# Nanobody substitutions at the surface of ThiS

A glutamine on a β-strand, close to an asparagine-containing loop and a short helix, marked this site on the thiamine biosynthesis protein ThiS from Actinomycetota. The binder was a 125-residue nanobody. All structures and binding outcomes here came from computer prediction, not from experiment.

Target sequence: MNITLNNQSVTTTATTLSALVENTLGQLPDAGVAVAVDGEVVPRSQWDRPLADGQHIDILTAVQGG

Starting nanobody: DVQLVESGGGSVQAGGSLRLSCAASGKTSSIKIMGWFRQAPGKEREGVAAGTRDGALAYYADSVKGRFTVSLDNAENTVYLQMNSLKPEDTALYYCAAATPYYGYNLKPESYDYWGQGTQVTVSS

Structure prediction before any mutation:
Amino acid sequence: MNITLNNQSVTTTATTLSALVENTLGQLPDAGVAVAVDGEVVPRSQWDRPLADGQHIDILTAVQGG
Amino acid sequence: DVQLVESGGGSVQAGGSLRLSCAASGKTSSIKIMGWFRQAPGKEREGVAAGTRDGALAYYADSVKGRFTVSLDNAENTVYLQMNSLKPEDTALYYCAAATPYYGYNLKPESYDYWGQGTQVTVSS
Repeated sequence: MNITLNNQSVTTTATTLSALVENTLGQLPDAGVAVAVDGEVVPRSQWDRPLADGQHIDILTAVQGG
Repeated sequence: DVQLVESGGGSVQAGGSLRLSCAASGKTSSIKIMGWFRQAPGKEREGVAAGTRDGALAYYADSVKGRFTVSLDNAENTVYLQMNSLKPEDTALYYCAAATPYYGYNLKPESYDYWGQGTQVTVSS
């Protein structure tokens, strides 16, 4: 599956948004992460949704103390 | 510590192919991502491609998407870069890099802890 992740071309084996987030960050975080799909914010409760080929995903992490 | 040794560079005509290899040695168990960067004369070092060791993600610069493929062989602690349809603008010194994962973008040089000495790729027209 091919997607755009944070404006980078990415090939992923993930099939859900939650799997993509975990693959990207090394763990599935409890807080401090915002996710958008094709420009629309997706709340954490909806991260089990399927990914589709060609989607534009943004994963933004909060920077604490820095 | 970790040492990275690149190989496979050389000269090739435009439209040709090369395959780069980078072998990691030392305390490699903490490395979660390996990747390739390049620097042409007078330019900043830029990210080319990177892959997670679990094979879950591969990142590509837009300029190489569809032409280059990154792959990892965990048994050999080796990352490969298959470069097809090479162009003169691909001419650069290619560096292997490795890191533990952290949150953020993975084609940024500041994300990487370990660096090789580079292998030259020259593409003539």

Numbering ran sequentially along each chain, without an antibody scheme. The nanobody's CDR2 and adjoining framework lay along target residues S9 to T13, while CDR3 reached target N6 and Q8. Each mutant was compared with the reference, meaning the best design up to that point. Every substitution was in the nanobody.

## A56->H

Predicted binding was stronger with A56->H in CDR2. Histidine kept alanine's backbone hydrogen bonds to target T12 and T13 and its packing against N23, and added a side-chain hydrogen bond to T13. That extra polar contact probably explained the gain. This mutant became the reference.

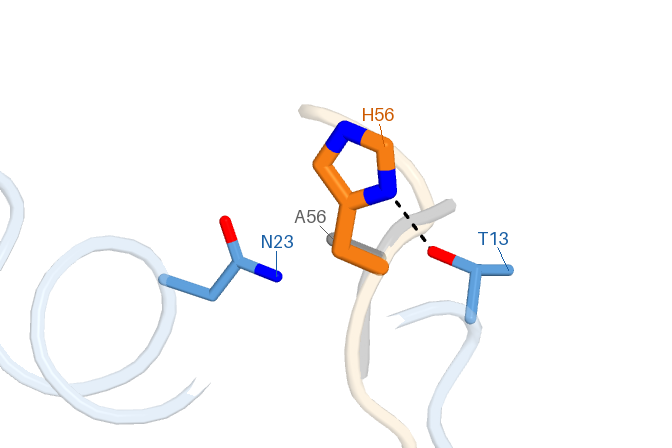
A56->H beside target T13 and N23, with the old side chain gray, the new one orange and target residues blue. Only one of the repeated predictions is pictured each time, with dashes for its possible hydrogen bonds; the text goes by what most predictions agree on, which may be fewer bonds.

## Y102->Q

Y102->Q in CDR3 was predicted to be harmless, leaving the reference unchanged. Tyrosine had hydrogen-bonded to the backbone of target N23 and rested against N23 and T24, whereas glutamine only grazed N23 to G26. Those tyrosine contacts apparently contributed little at this stage.

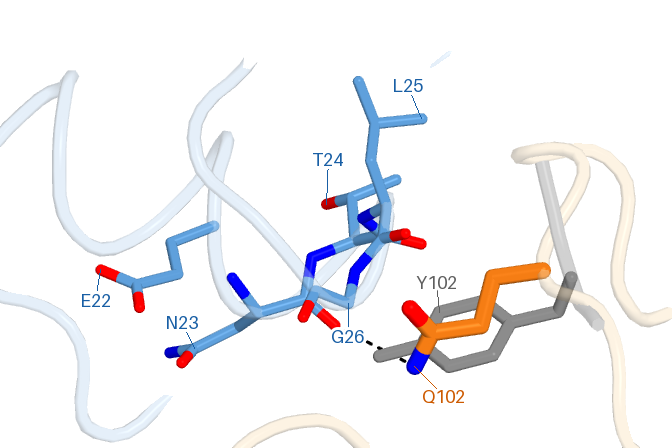
Y102->Q with target E22, N23, T24, L25 and G26.

## L107->V

L107->V in CDR3 was predicted to impair binding and was dropped. The leucine backbone had hydrogen-bonded to target Q8, but the mutant could not be placed reliably on the target. Valine can make the same backbone bond, so an effect on loop shape was plausible, though unconfirmed.

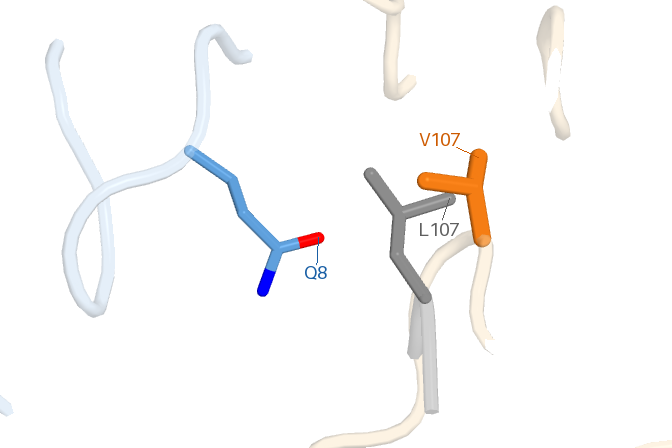
L107->V with target Q8.

## G104->I

Predicted affinity increased with G104->I in CDR3, and the substitution was kept. Glycine had offered only backbone hydrogen bonds, to target N6 and Q8. Isoleucine retained the bond to Q8 and packed against N6, L25 and T61, probably covering nonpolar surface that glycine could not reach. Nanobody Y102 gave up its contacts with N23 and T24 and now lay against target L25 and G26.

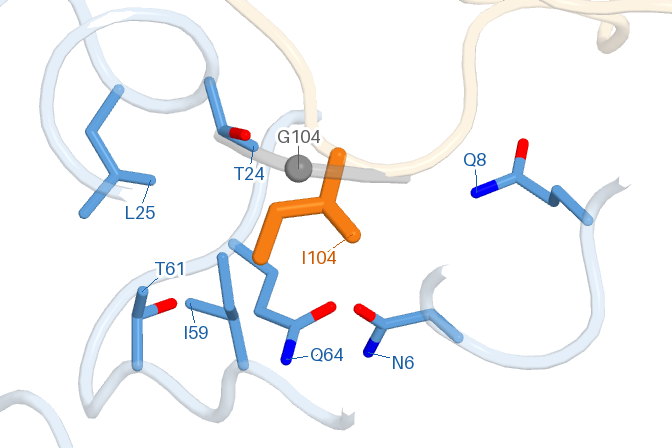
G104->I among target N6, Q8, T24, L25, I59, T61 and Q64.

## Y102->E

Y102->E weakened predicted binding and was discarded. Glutamate made no lasting target contact, and its charge was probably a poor substitute for a ring beside target L25. Nanobody I104 and Y105 also lost their packing on target N6, and a backbone hydrogen bond to Q8 passed from I104 to L107.

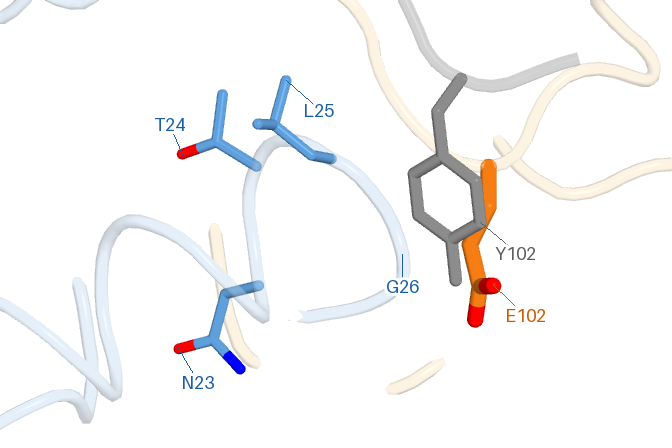
Y102->E with target N23, T24, L25 and G26.

## Y102->H

The Y102->H mutant scored below the reference. The smaller, more polar ring did not hold on to target L25 and G26. Nanobody I104 and N106 lost their backbone bonds to Q8, and Y105 left N6. New contacts from Y103 to target V63 and from L107 to Q8 apparently did not compensate.

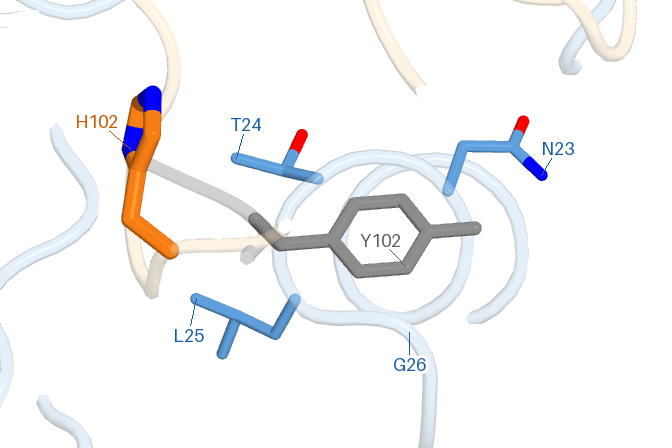
Y102->H with target N23, T24, L25 and G26.

## L107->K

Predicted affinity decreased sharply with L107->K. Leucine only brushed target Q8 in this reference, while lysine packed against it and made a backbone hydrogen bond. However, nanobody I104 lost its contacts with N6, Q8 and L25. The local gain seemed to come at the expense of a more valuable neighbor, and leucine stayed.

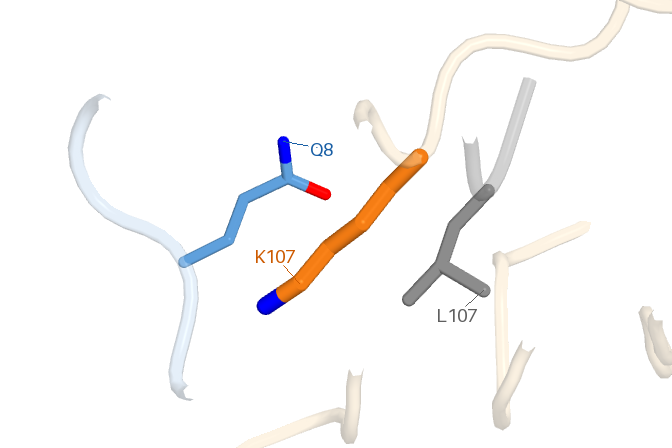
L107->K beside target Q8.

## Y105->V

Y105->V in CDR3 was predicted to be very harmful. Tyrosine had packed against target N6, and the valine mutant yielded no trustworthy binding arrangement. A broad ring can cover an asparagine amide in a way that valine cannot, although the uncertain structure left that explanation tentative.

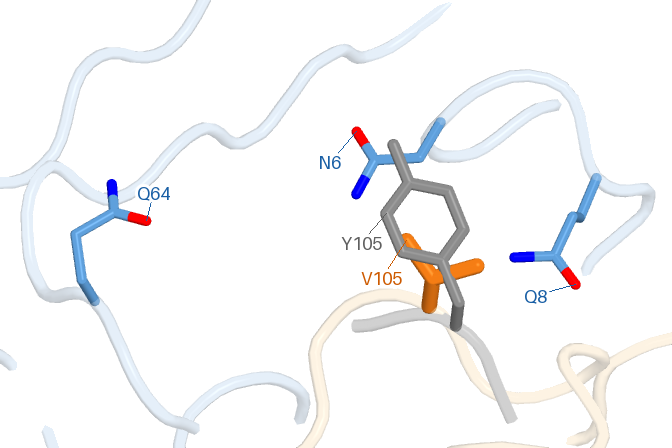
Y105->V with target N6, Q8 and Q64.

## Y102->S

With Y102->S, predicted binding was weaker. Serine made only glancing contact with target L25, where tyrosine had covered L25 and G26, and nanobody I104 lost its contacts with N6 and Q8. This suggested that the retained tyrosine helped position the rest of the loop.

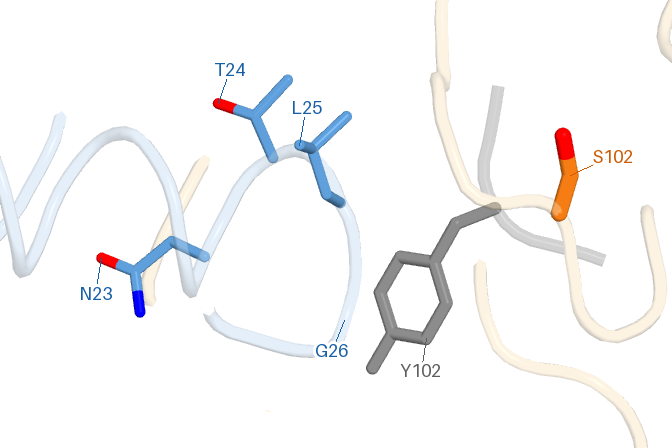
Y102->S with target N23, T24, L25 and G26.

## A58->E

A58->E in CDR2 was predicted to improve binding and joined H56 and I104 in the reference. Alanine and glutamate made the same backbone-to-backbone hydrogen bond with target T11, so the contacts did not explain the gain.

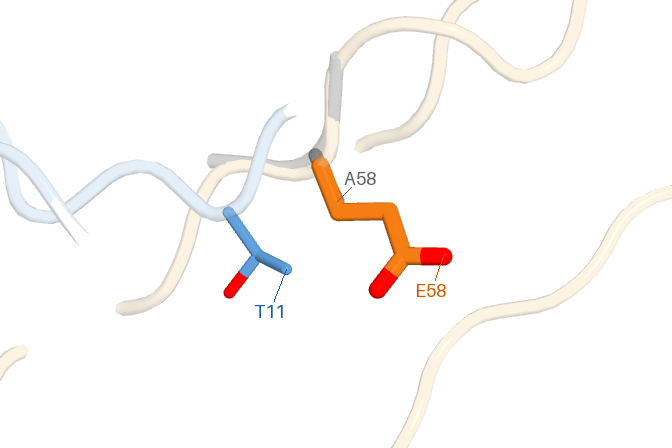
A58->E beside target T11.

## L107->V alongside E58 and I104

In the updated reference, L107->V was predicted to impair binding severely and was rejected. Valine made a backbone hydrogen bond to target Q8, which leucine had scarcely contacted, but nanobody I104 lost its packing against target I59. As with lysine, a closer approach to Q8 accompanied a loss at I104.

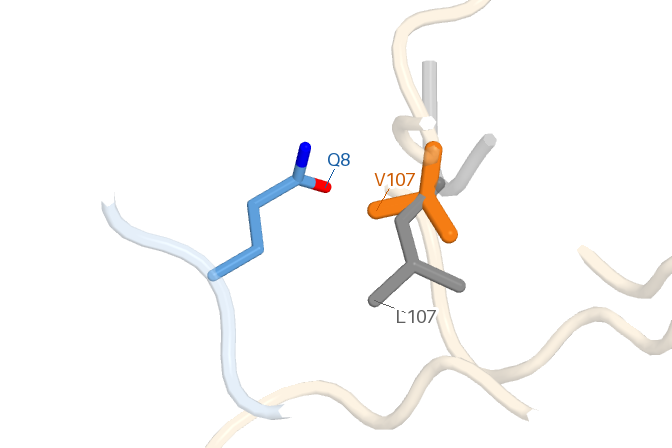
L107->V near target Q8.

## S111->T

Predicted affinity was essentially unchanged by S111->T in CDR3, so serine remained. Neither residue made a persistent target contact, consistent with a small substitution away from the interface.

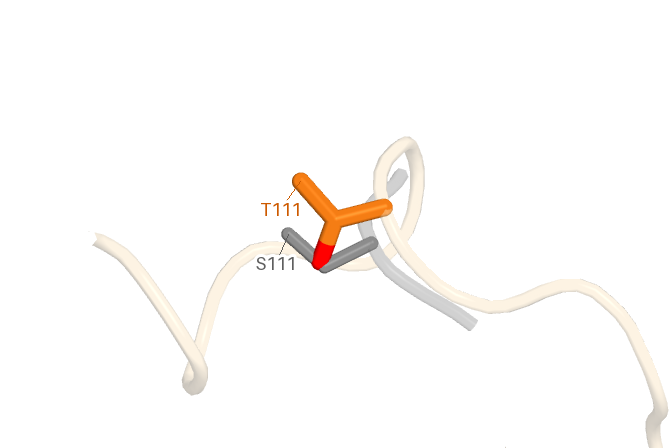
S111->T, with no target residue close enough to be drawn.

## L107->I

The L107->I mutant scored far below the reference. Isoleucine gained a backbone hydrogen bond to target Q8, and other CDR3 residues found contacts with T24, T61 and V63. Meanwhile, nanobody Y102 left L25 and G26, and I104 left N6. Even an isomer of leucine rearranged the contacts, suggesting that leucine's particular shape supported the loop.

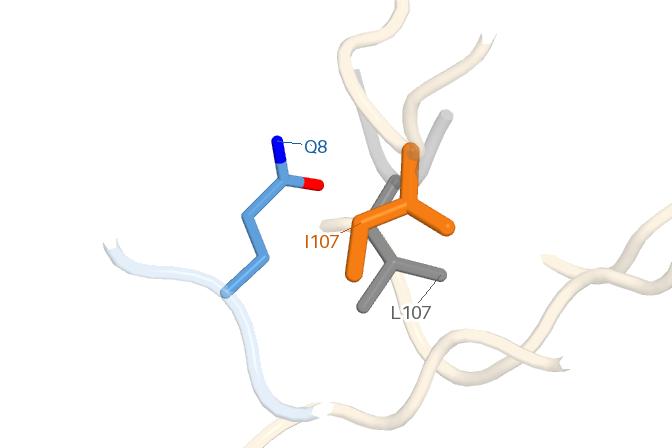
L107->I beside target Q8.

## Y103->S

Y103->S in CDR3 was predicted to be helpful, and this mutant became the reference. Both residues made only marginal contact with target T24. Removing a bulky, little-used ring may have let the loop settle, but the contacts offered no direct explanation.

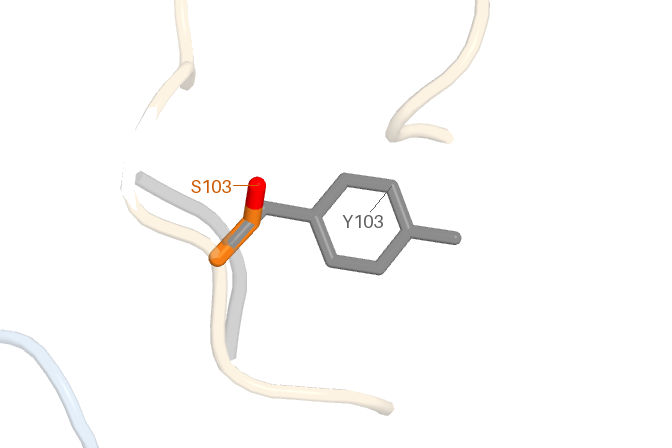
Y103->S, with no target residue near enough to be shown.

## Y59->L

Predicted binding became much weaker with Y59->L in CDR2. Tyrosine had packed against target Q8 and V10, whereas leucine only skimmed Q8 to V10. Nanobody L57 traded T12 for V10, Y102 lost L25 and G26, and I104 picked up target T24 and L60. The retained aromatic ring probably helped seat both loops.

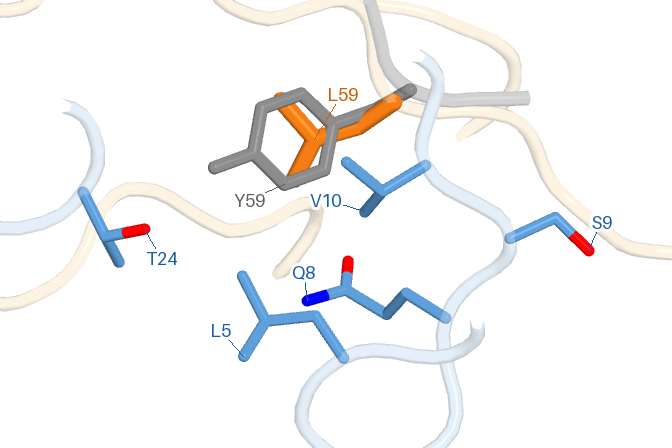
Y59->L with target L5, Q8, S9, V10 and T24.

## Y102->W

Y102->W caused a large decrease in predicted affinity and was not kept. Tryptophan packed against target L25 and G26 as tyrosine had, but nanobody I104 shifted from N6 and L25 to T24, and Y105 lost a hydrogen bond to N6. The larger ring may have displaced its neighbors, so aromatic character alone seemed insufficient.

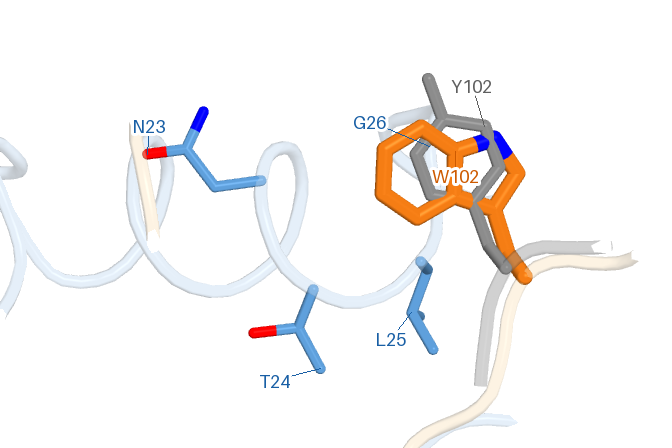
Y102->W with target N23, T24, L25 and G26.

## The resulting nanobody

The best design carried A56->H, A58->E, Y103->S and G104->I. Its predicted binding was far stronger than that of the starting nanobody, and its interface was modelled with confidence.

Final nanobody: DVQLVESGGGSVQAGGSLRLSCAASGKTSSIKIMGWFRQAPGKEREGVAAGTRDGHLEYYADSVKGRFTVSLDNAENTVYLQMNSLKPEDTALYYCAAATPYSIYNLKPESYDYWGQGTQVTVSS

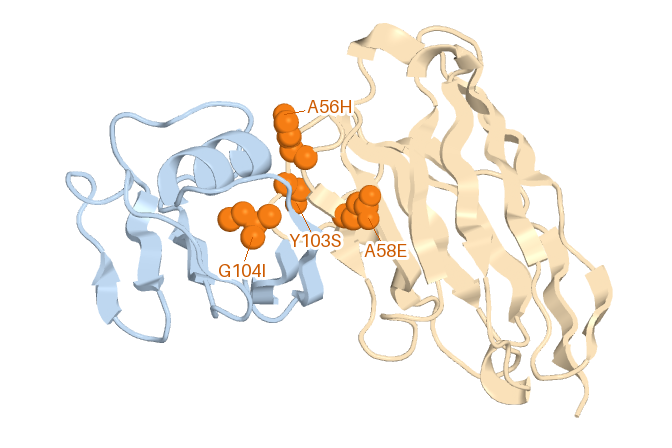
The whole final complex, with the target pale blue, the nanobody pale orange and side chains that differ from the start as orange spheres.

## What this target wanted from a binder

Along target S9 to T13, the predictions favored backbone hydrogen bonding through nanobody H56, E58 and Y60, with histidine adding a side-chain bond to T13 and tyrosine at 59 covering Q8 and V10. Nanobody L57 packed against T12, N23 and T24, while D62 bonded to S9 and K65 to N2 and T11, though these three positions were never varied.

In CDR3, the predictions favored a hydrophobic isoleucine at 104 against target N6, L25 and I59, flanked by tyrosines at 102, on L25 and G26, and at 105, on N6. The backbones of I104 and N106 bonded to Q8. Glutamate at 58 and serine at 103 were preferred without a clear contact-based reason.

The predictions argued against swapping Y59 or Y105 for smaller aliphatic residues, against smaller, charged or larger replacements for Y102 once I104 was present, and against every tested replacement for L107. New contacts were generally a poor trade when I104 lost its own.